The starting design was a 73-residue minibinder directed at the antitoxin SocA-like Panacea domain-containing protein from Streptococcus. Its second helix formed most of the interface, flanked by the first and third. No experimental measurements were used; all structures and binding effects were computed.

Target: MNPALFVANYIIEFCADHDMEISNLKLQKILYYVNARSLVELGTPIFSDKIQKWQYGPVIPKVYHEFKEYGAFPLTRDAVRQQIVTLDTTADTFAVNVQDYHSEDIEHTDIIADTVRHLANYDSFELVELTHEHEIWKKDEYQIKNGTRNISYTDEEIREYFRKHEEARIWERAV

Starting design: MAKAALEELEIAKNSDNEDQKNFAIDLAYDIVGQILDDEDKKELAMFALEAQHSPESFEKFEKLTKKYLEENQ

A model of the two together, with the target as the first chain:
Amino acid sequence: MNPALFVANYIIEFCADHDMEISNLKLQKILYYVNARSLVELGTPIFSDKIQKWQYGPVIPKVYHEFKEYGAFPLTRDAVRQQIVTLDTTADTFAVNVQDYHSEDIEHTDIIADTVRHLANYDSFELVELTHEHEIWKKDEYQIKNGTRNISYTDEEIREYFRKHEEARIWERAV
Amino acid sequence: MAKAALEELEIAKNSDNEDQKNFAIDLAYDIVGQILDDEDKKELAMFALEAQHSPESFEKFEKLTKKYLEENQ
């Protein structure tokens, strides 16, 4: 399963190749919708990371913090993060794992590309408002607004919500 | 839309959550920047980047945001 940061890398590269602008804010929403589409159409998540419920909708914290230095500036190809370094603490000794980004390892790129094209016409605030209408965010709204942290979507709640609510599948709307 | 940017900044001003505050700053910039020419957008972007570092810098960004909204309405 690819980490979300490497799926994000792919999206950044795709946007650069097709003259589409993408900010960190919009990237978070695109990742959410790409993963929702994968859950509905393929029955599997497209990345391993959990998506959290923030005041401004879905966010993947590791991805958000990686690109935070750009603020709202467009992410260009030089933003791509070539490696992920992790500490493996499950063994008797600590191990350092390095995972390299290879764009050819990204699966279901047809789904990713089509979703990005559909969402290109939405601005970030519009996507925030749309995600606030989703019951799977709204049911936790009180806790989110009162500062409760680390509230995550589950894969099942995303899959079931988008299965039942075809109107939420904005990647199916005409462009 | 323009009012949405100012509302988000007012909420962020009092937030204890730096991630939410930074997201709100960037979101306000994204909204207002859409109505600005390239030079004004670049100016606002620099203030947005600085706004996360102090209440004083946040106030400067908020004032510039309000100024641009008034000038373009």

On helix 2, the binder's Phe23 and Leu27 rested on a largely aromatic target surface formed by Leu25, Trp54, Tyr56, Tyr64 and Phe125. Helix 1 reached target Tyr56 and Phe125, and helix 3 lay against target Phe73.

Given alanine in place of Glu8, histidine in place of Gln20 and asparagine in place of Leu27, the binder was predicted to bind far worse. It could no longer be docked reliably. Glu8 had hydrogen-bonded to target Tyr56, Gln20 had touched target Gln55, and Leu27 had lain among target Leu25, Tyr56 and Phe125. A polar amide plausibly suited that greasy site poorly, though it was not tested alone.

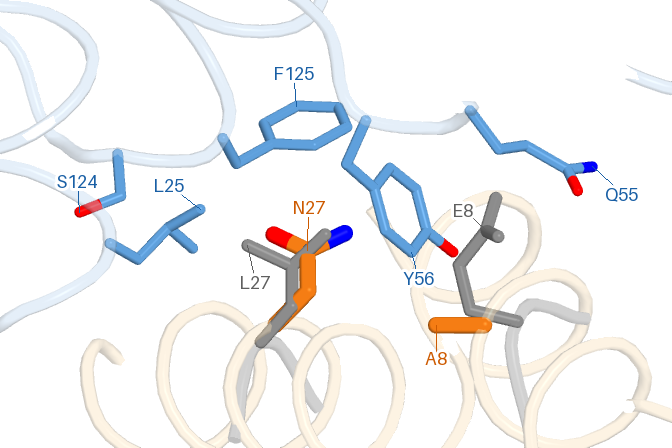
Asn27 and Ala8 near target Leu25, Tyr56 and Phe125, with old side chains gray, new ones orange and target residues blue. Each close-up shows one of several predicted models, with close polar atoms joined by dashes; the discussion ignores those that don't recur across predictions.

With leucine in place of Ala45, the prediction was weaker binding. Alanine had rested against target Phe73, but the mutant had no dependable placement, so contacts could not explain the loss.

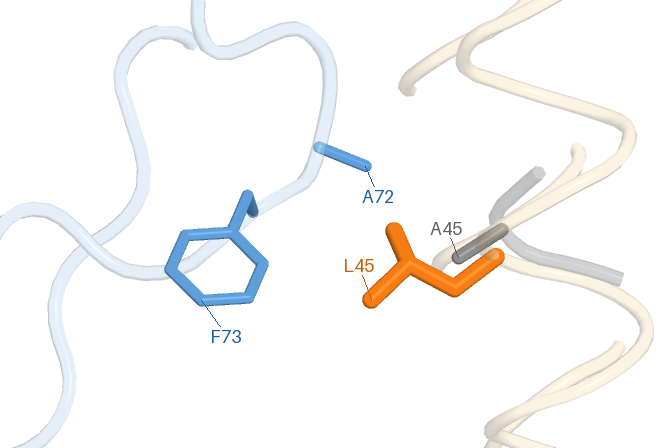
Leucine in place of Ala45, beside target Ala72 and Phe73.

The mutant with methionine in place of Asp26 was predicted to gain a great deal of affinity, and became the parent. Both side chains touched target Leu25, Gly71 and Ala72, so the benefit probably came from replacing a charge with a flexible nonpolar chain on this patch. Binder Glu18 and Asp19 also gained salt bridges to target Lys68, and Asp19 switched its hydrogen bond from target His65 to Tyr64.

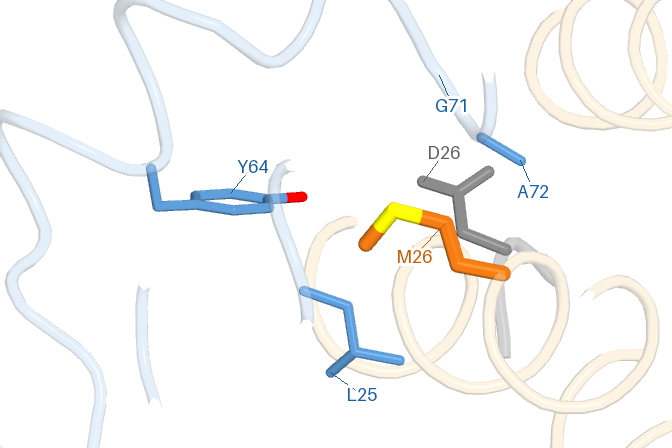
Methionine in place of Asp26, near target Leu25, Gly71 and Ala72.

With valine in place of Gln20, glutamine in place of Phe23, glutamate in place of Asp30 and asparagine in place of Gln34, computed binding strength grew, and this mutant became the parent. Glu30 kept aspartate's hydrogen bond to the backbone of target Ser124 and added bonds to target Ser23 and the Ser124 side chain, presumably through longer reach. Val20 still touched target Gln55 but lost the hydrogen bond, Gln23 kept all of phenylalanine's partners except target Val59, and Asn34 only grazed target Asp123. No substitution could be credited separately.

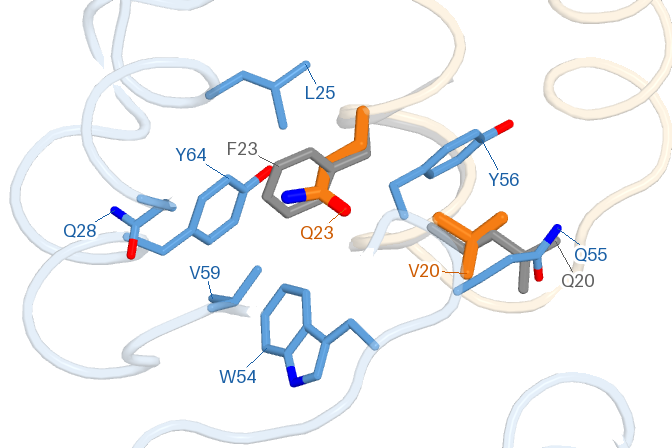
Gln23 and Val20 beside target Trp54, Gln55, Tyr56 and Tyr64.

For isoleucine in place of Leu27, aspartate in place of Glu30, valine in place of Lys41 and proline in place of Leu49, the predicted change in binding was a large decrease. Ile27 lost target Ser124, while Asp30 lost target Ser23 and sat close to the like-charged target Asp123. Val41 gave up a salt bridge to target Glu21. Proline may also have distorted helix 3, where Ala45 and Met46 came away from target Phe73.

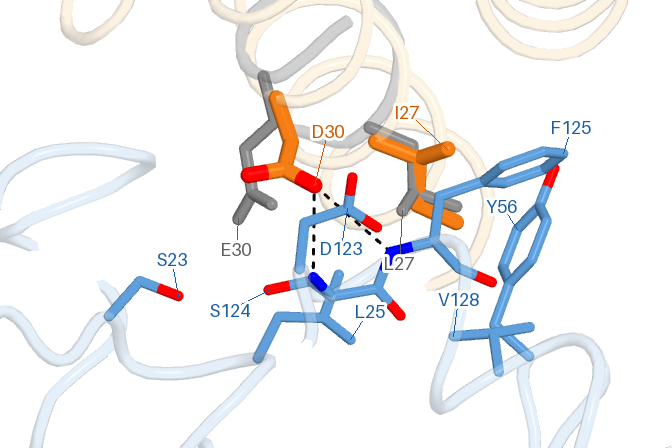
Ile27 and Asp30 near target Ser23, Asp123, Ser124 and Phe125.

All told, the mutant with phenylalanine in place of Asn22, threonine in place of Met46 and methionine in place of Gln52 was expected to bind about as well as the parent. Phe22 settled against target Tyr64, Lys68 and Gly71, but Thr46 withdrew from target Phe73 and Met52 found no lasting partner. Gains and losses may have cancelled.

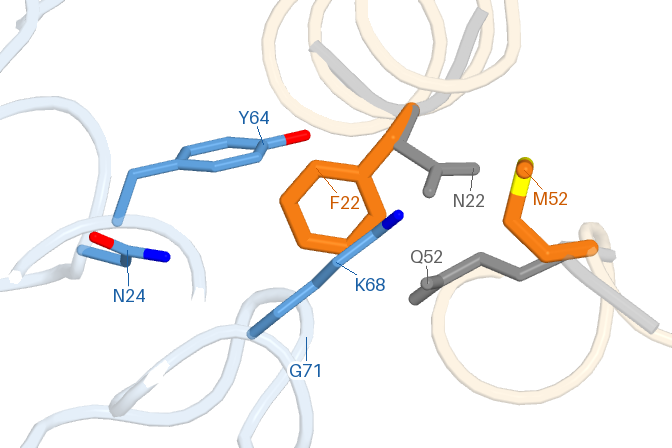
Phe22 and Met52 near target Tyr64, Lys68 and Gly71.

Given glutamine in place of Glu8, serine in place of Asn22, methionine in place of Gln23 and methionine in place of Ala24, the binder was predicted to bind far worse. The contacts did not show why. Gln8 and Met24 stayed on target Tyr56, Ser22 gained a hydrogen bond to target Tyr64, and Met23 added target Val59.

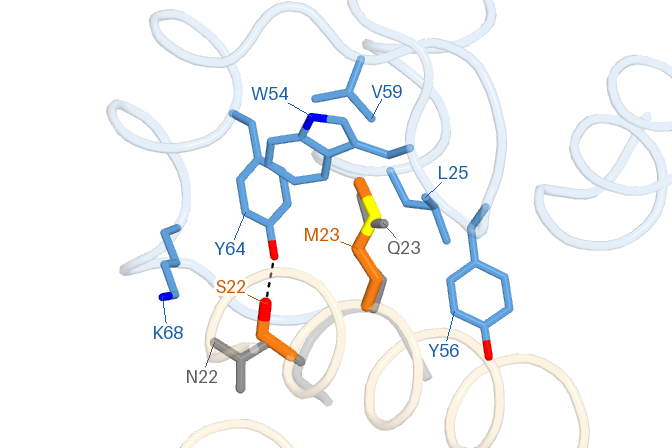
Met23 and Ser22 beside target Trp54, Val59 and Tyr64.

With serine in place of Val20, histidine in place of Gln23, phenylalanine in place of Tyr29 and arginine in place of Lys42, the prediction was much weaker binding. Ser20 traded packing on target Gln55 for a hydrogen bond, and the other three kept their partners. Binder Glu30 lost its bond to the backbone of target Ser124, a small change for so large a drop.

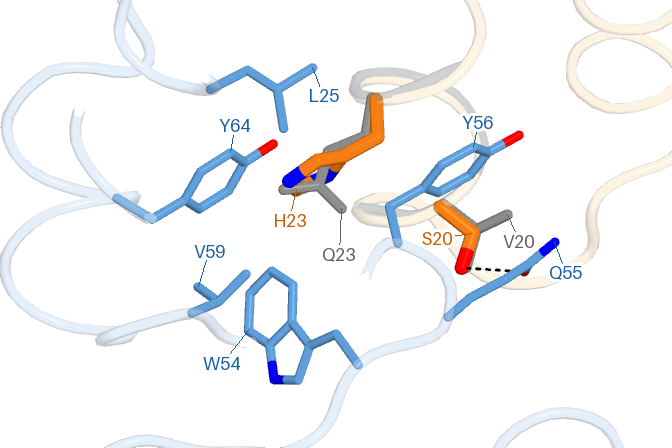
His23 and Ser20 beside target Trp54, Gln55 and Tyr56.

The mutant with only glutamine in place of Glu8 was predicted to keep roughly the parent's affinity, and was not carried forward. The amide packed against and hydrogen-bonded to target Tyr56 as the acid had, suggesting that the charge was dispensable.

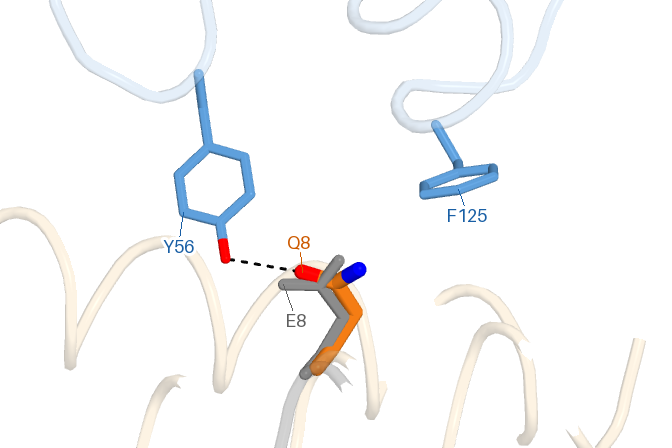
Glutamine in place of Glu8, near target Tyr56 and Phe125.

With tyrosine in place of Met1, glutamine in place of Ala24 and lysine in place of Ala45, computed binding strength shrank sharply. Tyr1 stayed on target Phe125, and Gln24 added a hydrogen bond to target Tyr56. Lys45 still touched target Phe73, where its charge may have been unwelcome, but the contacts gave no clear cause.

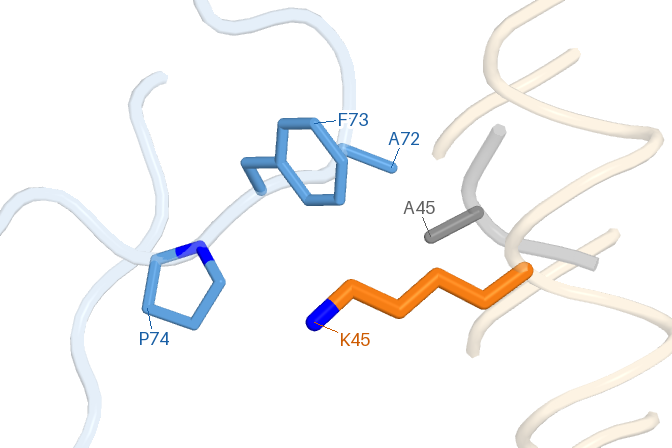
Lysine in place of Ala45, beside target Ala72, Phe73 and Pro74.

For arginine in place of Glu30, the predicted change in binding was a large decrease. No reliable complex emerged. Glutamate had hydrogen-bonded to target Ser23 and Ser124, and the bulkier, positive arginine presumably could not replace it as an acceptor.

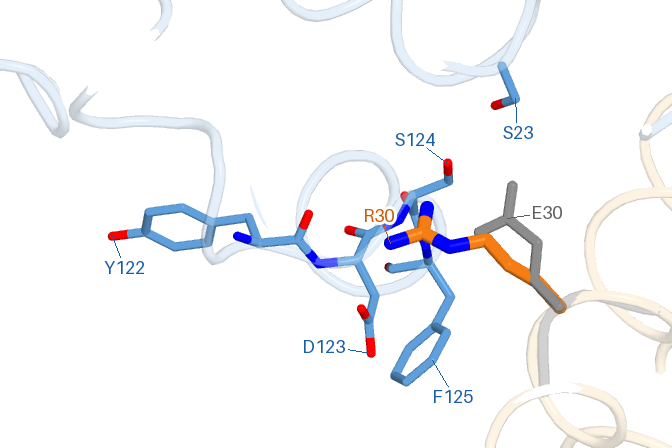
Arginine in place of Glu30, laid onto the parent's pose near target Ser23, Asp123 and Ser124.

Overall, the mutant with serine in place of Ala24, phenylalanine in place of both Leu27 and Glu30, and isoleucine in place of Ala45 was expected to bind far more weakly. Its placement was uncertain. A ring at position 30 could not reproduce the hydrogen bonds to the target serines, and another at 27 may have crowded target Tyr56 and Phe125.

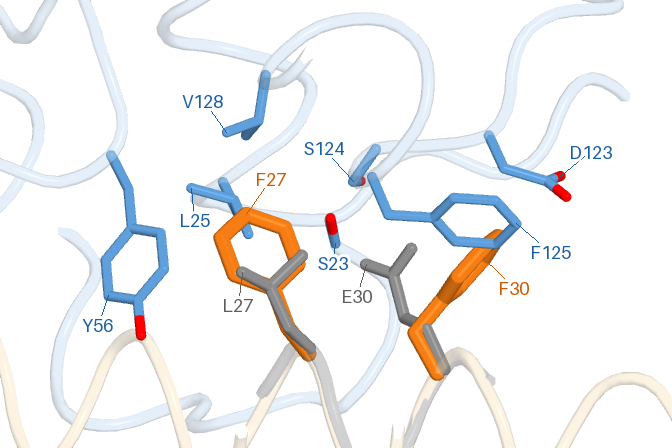
Phe30 and Phe27, laid onto the parent's pose near target Ser23, Tyr56, Ser124 and Phe125.

Given glutamine in place of Glu18, leucine in place of Gln23, arginine in place of Met46 and tryptophan in place of Gln52, the binder was predicted to bind worse. Gln18 lost a faint contact with target Lys68, Leu23 lost target Leu25, and Arg46 scarcely reached target Phe73. New contacts, including Trp52 against target Lys68, apparently did not compensate.

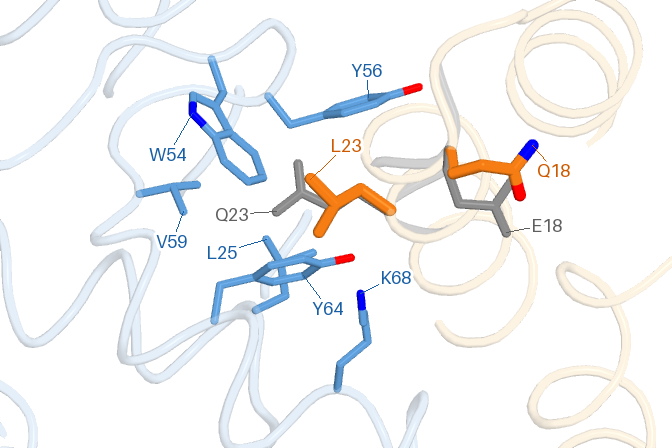
Leu23 and Gln18 near target Leu25, Trp54, Tyr64 and Lys68.

With glutamine in place of Glu8, threonine in place of Ile11 and leucine in place of Ala45, the prediction was stronger binding, and this mutant became the parent. Thr11 packed against target Tyr56, which isoleucine had only brushed. Leu45 covered target Ala72 as well as Phe73, and binder Leu27 reached target Val128, although Glu30 lost its backbone bond and Met46 left target Phe73. Gln8 alone had been neutral and Leu45 alone unfavorable in the starting design, so the gain may have depended on Thr11 or on the surrounding sequence.

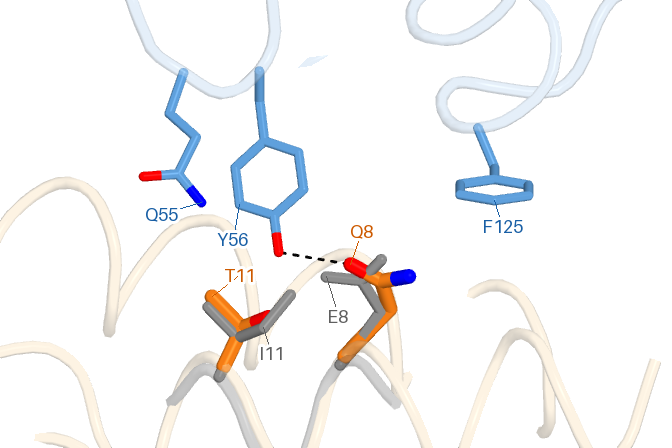
Gln8 and Thr11 beside target Gln55, Tyr56 and Phe125.

The mutant with isoleucine in place of Asp19, tyrosine in place of Asn22, leucine in place of Met26 and valine in place of Leu45 was predicted to lose much affinity. Tyr22 touched target Gly71, but Ile19 gave up the salt bridge to target Lys68, Leu26 lost target Asn24, and the shorter Val45 only skimmed target Ala72 and Phe73. Binder Glu30 also lost target Ser23, so the damage looked widespread.

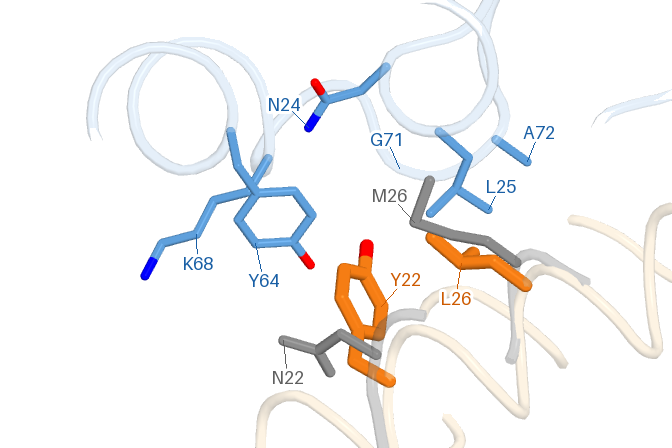
Leu26 and Tyr22 near target Asn24, Leu25, Gly71 and Ala72.

With glutamate in place of Ala4, tyrosine in place of Asn17 and phenylalanine in place of Leu45, computed binding strength shrank. Glu4 brought its charge near target Glu129, Tyr17 exchanged a hydrogen bond to target Arg149 for packing, and Phe45 kept target Phe73 but lost Ala72. Each could have contributed, despite a new salt bridge from binder Asp19 to target Arg149.

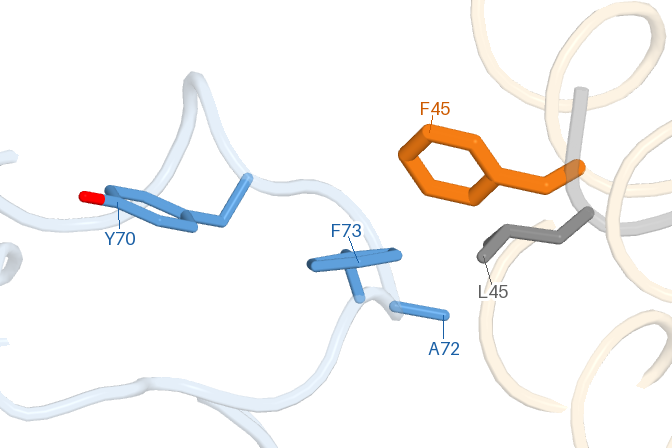
Phenylalanine in place of Leu45, near target Tyr70, Ala72 and Phe73.

The best design was therefore the parent carrying Gln8, Thr11, Val20, Gln23, Met26, Glu30, Asn34 and Leu45. It had a confidently modelled interface and was predicted to bind far better than the start.

Final design: MAKAALEQLETAKNSDNEDVKNQAIMLAYEIVGNILDDEDKKELLMFALEAQHSPESFEKFEKLTKKYLEENQ

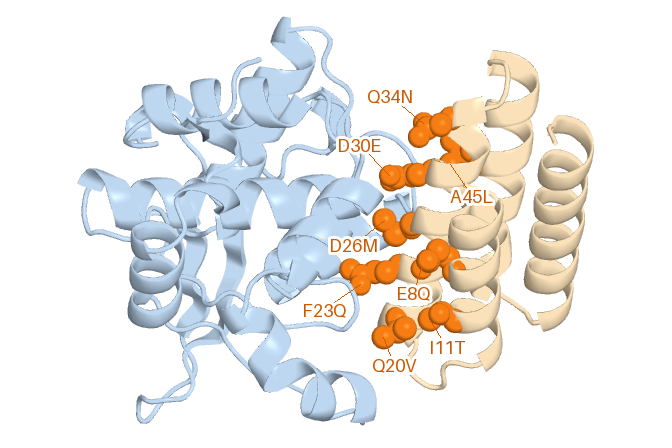
The whole final complex, with the target pale blue, the binder pale orange and side chains that differ from the start as orange spheres.

The predictions favored an interface carried by helix 2. The clearest preferences were methionine over aspartate at binder position 26, against target Leu25, Gly71 and Ala72, and glutamate over arginine at 30, facing target Ser23 and Ser124. Grouped substitutions more tentatively supported Leu27 between target Tyr56 and Phe125, Gln23 on the aromatic surface, and Asp19 near target Lys68. On the flanks, target Tyr56 accepted an acid or amide at position 8 and a small residue at 24, while Leu45 suited target Phe73 in the later sequence only. Mutants with bulkier residues at 24, proline in helix 3, lysine at 45 or an acid near target Glu129 fared poorly, and added contacts alone did not ensure better predicted binding.